# Reshaping a nanobody interface on an L,D-transpeptidase

The starting design was a 118-residue nanobody directed at an L,D-transpeptidase, possibly a single domain of it, from an unclassified member of the Elusimicrobiota. All structures and outcomes here are model predictions, and experiments might show something different.

Target sequence: MSASLSTWLRRLDRRVPWPALLAAGVFVLLGLRALETHLRARTAAAGPGFAAAAAAQDDLDVEIAERRSLKNLVAVNLDRAKRDAASLSRSRRVLFEGGLALSEEKRLLEKQWEIMTTWVLVDPTADRVQIMHGDQIDQILPLKGARERAVGGDRRALPARAVIVSKERFAHPERGKSEESDGRLDWDPPQVGTSSRARALGEYVLFTHEGLIIHGPPLDKKEHEAYAHLCLTLPLAVARKLYTRTFIGTTVVVKPASGAAPAAP

Starting nanobody: QVQLVESGGGLVQPGGSLRLSCAASGFTFSKYDMNWYRQVPGQGLEWVTSIFDDGYASYADSVKGRFTVSRDNPKSTVSLQMNSLKPEDTGVYYCMAEDVDDPDDKHWGQGTQVTVSS

Predicted structure:
Amino acid sequence: MSASLSTWLRRLDRRVPWPALLAAGVFVLLGLRALETHLRARTAAAGPGFAAAAAAQDDLDVEIAERRSLKNLVAVNLDRAKRDAASLSRSRRVLFEGGLALSEEKRLLEKQWEIMTTWVLVDPTADRVQIMHGDQIDQILPLKGARERAVGGDRRALPARAVIVSKERFAHPERGKSEESDGRLDWDPPQVGTSSRARALGEYVLFTHEGLIIHGPPLDKKEHEAYAHLCLTLPLAVARKLYTRTFIGTTVVVKPASGAAPAAP
Amino acid sequence: QVQLVESGGGLVQPGGSLRLSCAASGFTFSKYDMNWYRQVPGQGLEWVTSIFDDGYASYADSVKGRFTVSRDNPKSTVSLQMNSLKPEDTGVYYCMAEDVDDPDDKHWGQGTQVTVSS
């Protein structure tokens, strides 16, 4: 029978006062409560500062989004401007090249028009030569000092119409030097057909289908008179102008003495 | 730079006189034939007169006896004396220089206005 055990247990219960254990537990609970209250107060005191920082971050996020939107708009506009500039540059180059081609075509057509419309009117009674473009007078040249000749005997009238088939300029032989070849200086003297006739016909010579030779002053009158031909001899300046203003195929029309206007060819 | 400058145009009464001048620069004046052309409103260019490099002159029928062209090679100028002016002479007068050896080498002035009216 353990009666001493139950007594001893009651003494143990008195030696370790269970009220002190309760007091210790209450003190720990109060300390934990105080710590919780302190931590909650600190959290509550930090709340306004955290809200202000969060609002500032939201404002920055909005500003960043606005700046990105503006940057993207500028980038799109810049890219479009670059494409438009490149397109314009290509168009400008095409127009420039087209303009060069049109300018050359215009030049060739103007030259063709000049060739097709140029003709010469000789008016012996008015003592003049007219360079014509269609119905328009381009220039009047004096015929004074000009000679009509059938050199070599038979008298012939000027043809009413003559067509230029050849043009020869018997320029200064010294100036007509050919290029040096194989250490030699090659020079070709002026030619009329198969013979040298520069002294007979002068510098500027127009040959016609009808046998009329229109030329400037001969260099040697004896050679001129020894060469049988039908000619119209002109002053040097007139012969030069006629030579430079006319073409192979240009028609020369001799005006009748009755004053009737000749037709354009 | 080649340049032709006409001067001396203006308003004149019928029967009056004008003297046109063309000052040339940028080329050898003595190697050029000098020409005067005019443009009448509603018409093309009309040749008026030419003076060759040697000083020989020629004139259109409509102006012969009334107009006199002259050149001054040292001064590089050509002049057109217009006398007994008629209303038909009204137009823009152009000076043109043409190379004696190259007819494609032509130079034009800007023109000067001549008006003949009462």
């Amino acid at each position: 029978m353990s009666a001493s055990l139950s007594t001893w247990l009651r003494r143990l219960d008195r030696r370790v006062p269970w009220p002190a254990l309760l007091a210790a537990g209450v003190f720990v609970l109060l300390g934990l409560r105080a710590l919780e209250t302190h931590l909650r107060a600190r959290t509550a005191a930090a709340g306004p500062g955290f809200a202000a920082a969060a609002a500032a971050q939201d404002d920055l996020d909005v500003e960043i989004a606005e700046r990105r939107s503006l940057k993207n708009l500028v980038a799109v506009n810049l890219d479009r401007a670059k494409r438009d500039a490149a397109s314009l540059s290509r168009s400008r180059r095409v127009l420039f090249e087209g303009g060069l081609a049109l300018s050359e075509e215009k030049r060739l057509l103007e030259k063709q028009w000049e060739i097709m419309t140029t003709w010469v009117l000789v008016d012996p009674t008015a003592d003049r030569v007219q360079i014509m473009h269609g119905d328009q007078i381009d220039q009047i040249l004096p015929l004074k000092g000009a000679r009509e000749r059938a050199v070599g005997g038979d008298r012939r009238a000027l043809p009413a119409r003559a067509v230029i088939v050849s043009k020869e300029r018997f320029a200064h032989p010294e100036r007509g030097k050919s290029e040096e070849s194989d250490g030699r200086l090659d020079w070709d003297p002026p030619q009329v057909g198969t013979s040298s006739r520069a002294r007979a016909l002068g510098e500027y010579v127009l040959f016609t289908h009808e046998g009329l030779i229109i030329h400037g002053p001969p260099l040697d009158k004896k050679e001129h008179e020894a060469y049988a031909h039908l000619c119209l001899t002109l002053p040097l300046a007139v012969a030069r102008k006629l030579y430079t203003r006319t073409f192979i195929g240009t028609t020369v029309v001799v005006k009748p003495a009755s004053g009737a206007a000749p037709a354009a060819p | 730079q080649v340049q032709l400058v006409e001067s001396g145009g203006g308003l004149v009464q019928p029967g009056g006189s004008l003297r046109l001048s063309c000052a040339a620069s940028g080329f050898t004046f003595s190697k050029y034939d000098m020409n005067w052309y005019r443009q009448v409103p509603g018409q093309g260019l009309e040749w008026v007169t030419s003076i060759f490099d040697d000083g020989y002159a020629s004139y259109a029928d409509s102006v012969k006896g009334r107009f006199t062209v002259s050149r001054d090679n040292p001064k590089s100028t050509v002049s057109l004396q217009m006398n007994s002016l008629k209303p038909e002479d009204t137009g823009v007068y152009y000076c043109m220089a043409e190379d004696v050896d190259d007819p494609d080498d032509k130079h034009w002035g800007q023109g000067t206005q001549v008006t003949v009216s009462s």

Residues are numbered sequentially along each chain, without an antibody numbering scheme.

The nanobody sat across a target strand and neighbouring helices. Its framework residues Tyr37 and Trp47, with Ser50, Tyr56 and Ser58 of CDR2, lay along the target's Asp138 to Pro142. Its Asp33, Asp53 and Glu98 faced a positive helical patch formed by Arg240, Lys241 and Arg245. Further out, binder Asp61, Asp101 and Asp104 paired with target Arg128, Arg169 and Lys111, respectively.

Each variant was built on and compared with the template, meaning the best design up to that point.

## Val100→Gln

The prediction for Val100→Gln was probably no real difference in affinity. In CDR3, valine had rested against the target's Arg240. The longer, polar glutamine kept that contact and added a hydrogen bond to it. An exposed hydrogen bond often gains little because it replaces bonds to water, which may be what happened here. The template kept Val100.

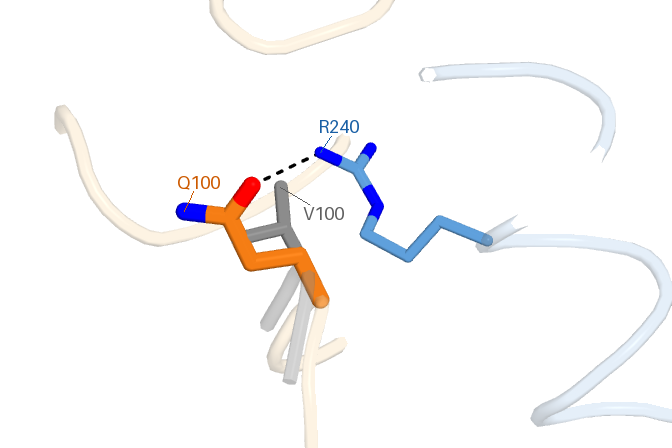
Val100→Gln beside target Arg240, with the old side chain in gray, the new one in orange and target residues in blue. Here and below, any dashes link polar atoms that lie close in one sampled model; the text counts only contacts that most of the models share.

## Glu98→Gln

With Glu98→Gln, recognition of the target was predicted to deteriorate. This CDR3 glutamate had formed salt bridges with the target's Lys241 and Arg245, and the variant could not be placed reliably. Glutamine has nearly the same shape but no charge, which suggests that the negative charge mattered. Glu98 stayed.

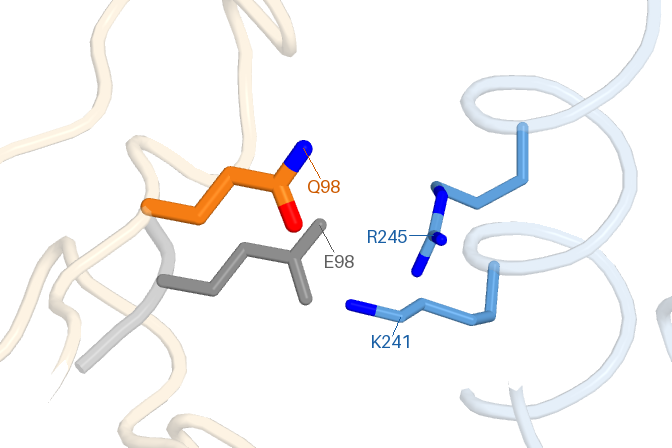
Glu98→Gln with target Lys241 and Arg245.

## Glu98→Asp/Asp101→Tyr

For Glu98→Asp/Asp101→Tyr, computed affinity worsened. No dependable binding arrangement emerged. Aspartate kept the charge at position 98 but shortened its reach toward target Lys241 and Arg245, while tyrosine removed the CDR3 charge that had paired with target Arg169. Either change could have been responsible, and neither was kept.

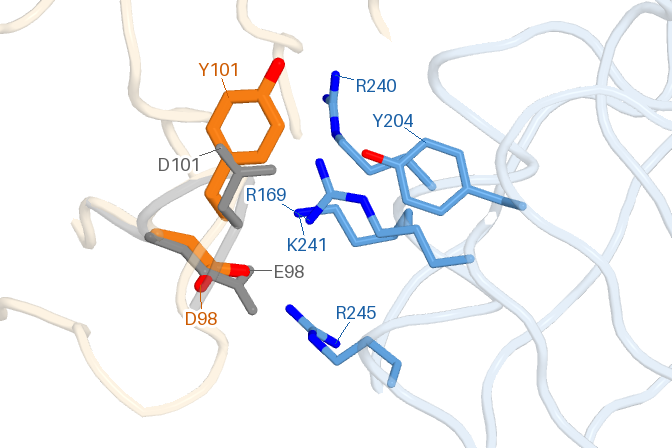
Glu98→Asp/Asp101→Tyr laid onto the template's pose, with target Arg169, Tyr204, Arg240, Lys241 and Arg245.

## Asp33→Asn/Asp104→Asn

What Asp33→Asn/Asp104→Asn did was reduce predicted binding. Asp33 in CDR1 had bridged the target's Arg240 and Lys241. Asp104 in CDR3 had paired with target Lys111, although it also lay near the like-charged Glu114. With both neutralized, the nanobody's position became uncertain. Losing the charge facing the positive helix is a plausible cause, but the changes were not separated. Both aspartates remained.

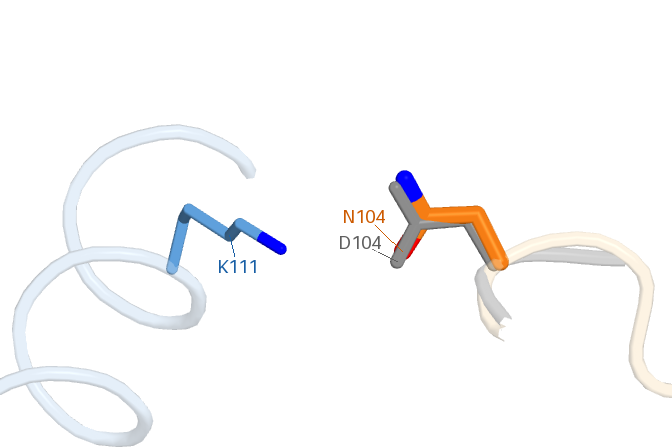
Asp104→Asn near target Lys111, with the variant laid onto the template's pose.

## Phe52→Val

Swapped into the template, Phe52→Val impaired modelled binding. The CDR2 phenylalanine had nestled against the target's Leu141 and Ala237, where strand meets helix. The variant gave no trustworthy pose. Valine is also hydrophobic, but was perhaps too short to fill this space. The change was dropped.

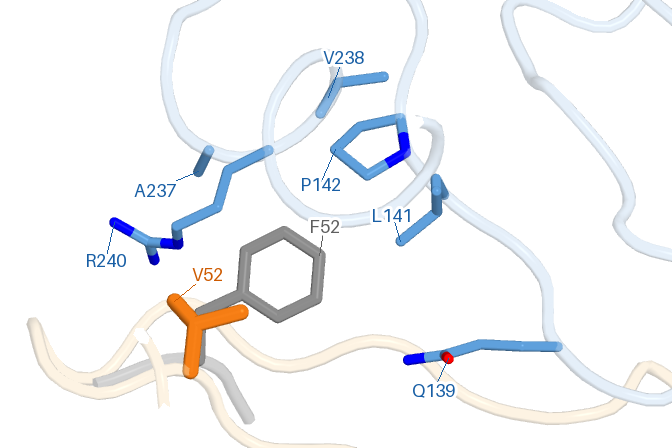
Phe52→Val among target residues including Leu141, Ala237 and Arg240.

## Asp99→His

The reading on Asp99→His was a probable gain in predicted affinity. Neither residue at this CDR3 position touched the target consistently, so direct contacts did not explain the result. Nearby, binder Asp101 gained a hydrogen bond to target Tyr204. Removing a charge from this acidic loop may have let it settle differently. This variant became the template.

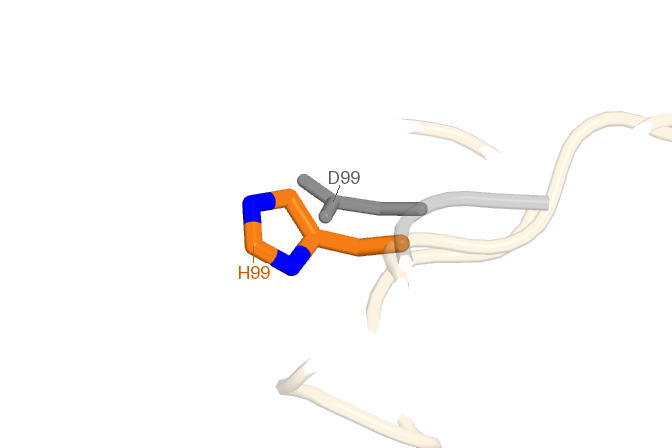
Asp99→His, with no target residue close enough to be drawn.

## Val100→Tyr

Once Val100→Tyr was made, recognition was expected to decline. Valine's contact with target Arg240 gave way to a complex that could not be modelled with confidence. Since the flexible glutamine had been tolerated, the bulky, rigid ring may have been the difficulty. Val100 was retained.

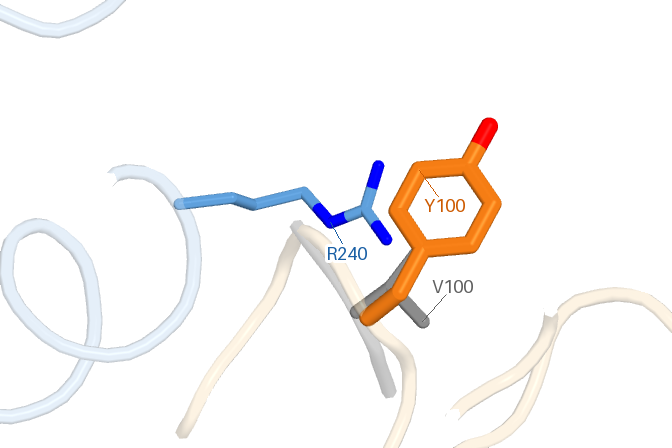
Val100→Tyr next to target Arg240.

## Glu98→Arg

Predicted affinity fell with Glu98→Arg. The change put a positive side chain where glutamate had paired with the target's positive Lys241 and Arg245, and no convincing pose was found. Repulsion is a likely contributor. Together with the glutamine result, this pointed to a need for an acid here, and the template kept Glu98.

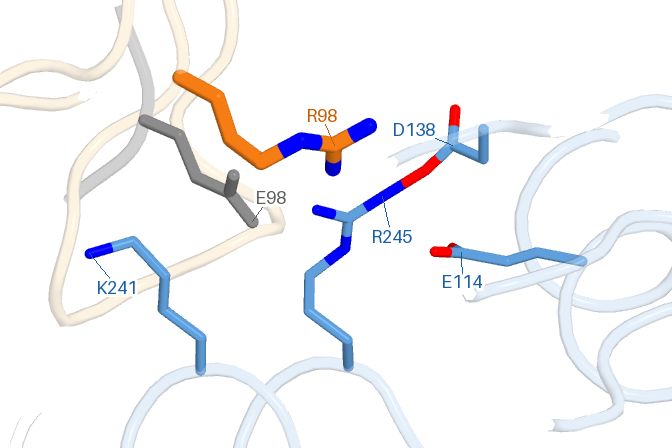
Glu98→Arg with target Glu114, Asp138, Lys241 and Arg245.

## Asp104→Phe

The effect of Asp104→Phe was a large boost in predicted binding. Aspartate had made a salt bridge with target Lys111. Phenylalanine instead lay against Lys111, Glu114 and Phe247, while the hydrogen bond from binder Asp101 to target Tyr204 disappeared.

Lysine and glutamate have nonpolar stems beneath their charged tips, and with Phe247 these probably offered a good surface for a ring. The change also removed an acid from the vicinity of Glu114. The earlier asparagine, tested alongside a change at position 33, could not have covered so much surface. Phe104 was carried forward.

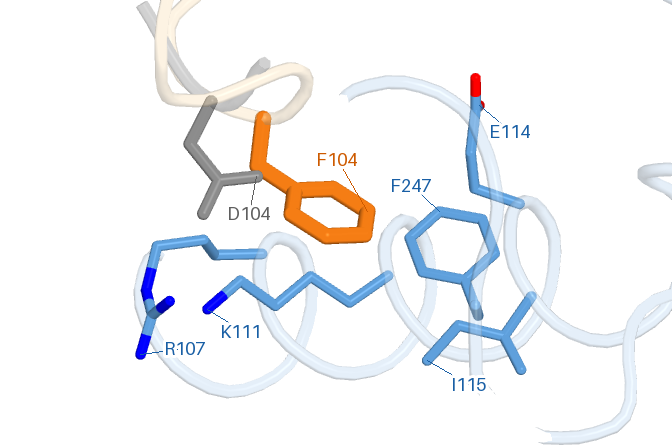
Asp104→Phe with target Arg107, Lys111, Glu114, Ile115 and Phe247.

## Gly26→Phe/Phe52→Leu/Asp54→Glu/Pro103→Ala

Introduced together, Gly26→Phe/Phe52→Leu/Asp54→Glu/Pro103→Ala strengthened modelled binding. In CDR2, Asp54 had only grazed target Ala237, whereas the longer glutamate leaned on it and reached Arg240 to form a salt bridge. Leu52 kept phenylalanine's contacts with target Ala237 and Lys241 but lost Leu141. Leucine extends further than valine, which may explain why it was accommodated.

In CDR3, Pro103 had touched target Thr244, and alanine touched Arg245 instead. Position 26 in CDR1 made no lasting contact before or after. No single change could be credited, and all four entered the template.

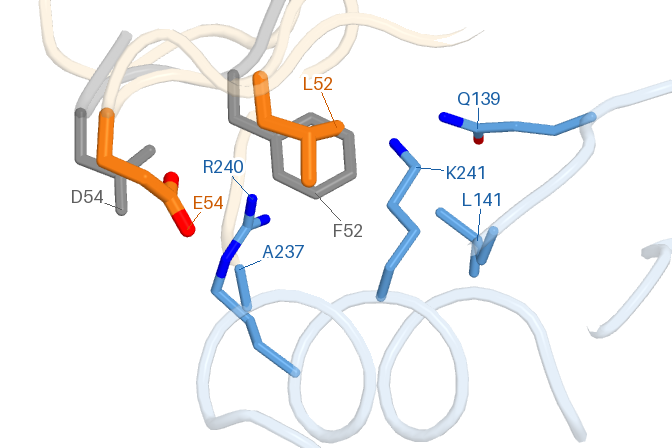
Phe52→Leu/Asp54→Glu with target Gln139, Leu141, Ala237, Arg240 and Lys241.

## Leu52→Ile

Leu52→Ile probably made no real difference to predicted affinity. Isoleucine met the same target residues, Ala237 and Lys241, consistent with a site that accepts hydrophobic side chains larger than valine. Elsewhere, binder Asp53 and Glu54 lost their salt bridges to target Arg240, while binder Asp105 gained one to Arg184. These shifts may have offset each other. Leu52 stayed.

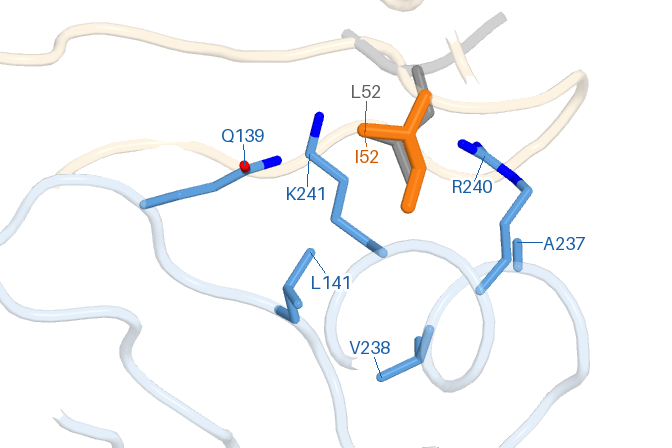
Leu52→Ile among target residues including Leu141, Ala237 and Lys241.

## Asp53→Ser/Tyr56→Val

With Asp53→Ser/Tyr56→Val in place, recognition was predicted to improve. In CDR2, serine only brushed target Arg240, where aspartate had formed a salt bridge, and valine preserved tyrosine's contact with target Pro142. Binder Ser50 also lost its hydrogen bond to target Gln139.

The contacts did not account for the gain. With binder Asp33 and Glu54 already engaging Arg240, another acid may have been dispensable. Both changes joined the template.

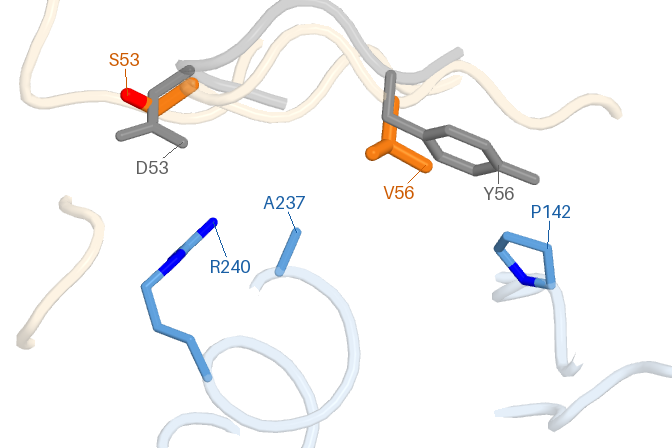
Asp53→Ser/Tyr56→Val with target Pro142, Ala237 and Arg240.

## Val100→Leu

Computed affinity was maintained with Val100→Leu. Both residues lay against target Arg240 and hydrogen-bonded to it through their backbone, an interaction that needs no particular side chain. New links appeared from the binder's Thr28 backbone to target Asp182 and from binder Asp105 to target Arg184, without evident benefit. The template kept valine.

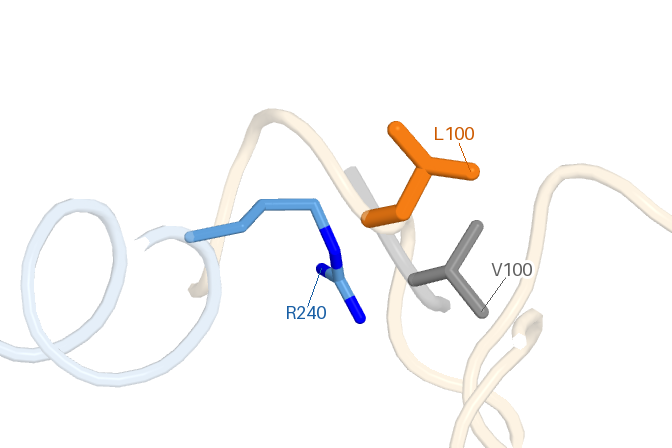
Val100→Leu beside target Arg240.

## Glu54→Ser/Phe104→Tyr

The combination Glu54→Ser/Phe104→Tyr weakened predicted binding. Serine lost glutamate's salt bridge to target Arg240 and scarcely reached Ala237. Phe104 had by now been contacting target Lys111, Glu114, Ile115 and Phe247, but tyrosine retained only Lys111, perhaps because its hydroxyl suited the nonpolar surface poorly. Binder Ser50 regained its hydrogen bond to target Gln139. Either change could have caused the decline, and both were discarded.

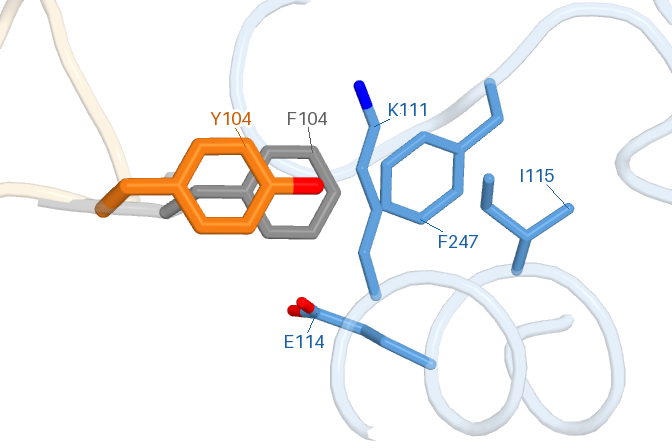
Phe104→Tyr with target Lys111, Glu114, Ile115 and Phe247.

## The resulting design

The best design overall carried Gly26→Phe/Phe52→Leu/Asp53→Ser/Asp54→Glu/Tyr56→Val/Asp99→His/Pro103→Ala/Asp104→Phe. It was predicted to bind far better than the starting design, with a confidently modelled interface.

Final nanobody: QVQLVESGGGLVQPGGSLRLSCAASFFTFSKYDMNWYRQVPGQGLEWVTSILSEGVASYADSVKGRFTVSRDNPKSTVSLQMNSLKPEDTGVYYCMAEHVDDAFDKHWGQGTQVTVSS

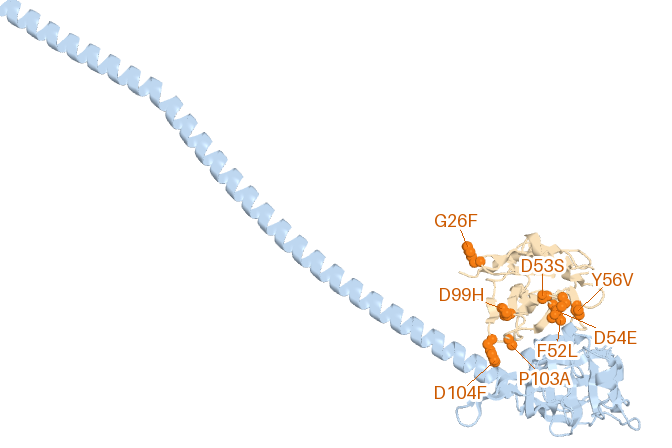
The whole final complex, with the target in pale blue, the binder in pale orange and side chains that differ from the start as orange spheres.

## What this target wants from a binder

The predictions favored acids facing the target's Arg240, Lys241 and Arg245. The evidence was clearest for binder Glu98, while Asp33 and Glu54 were changed only in combinations. They also favored phenylalanine at binder position 104, against target Lys111, Glu114, Ile115 and Phe247, where trading a salt bridge for packing gave the largest predicted gain.

Leucine or isoleucine suited binder position 52, beside target Ala237 and Lys241. Valine, leucine or glutamine served at position 100, beside Arg240. Binder Tyr37, Trp47, Ser50 and Ser58 held the target's Asp138 to Ile140 strand, and Asp61 paired with Arg128, though none of these was varied. Binder Val56 rested on target Pro142, Asp101 paired with Arg169, and Lys106 paired with Glu114.

The predictions argued against a neutral or positive residue at binder position 98, a side chain as small as valine at 52 and a bulky ring at 100. Less certainly, they disfavored tyrosine at 104 and the loss of the acids at 33, 54 or 101.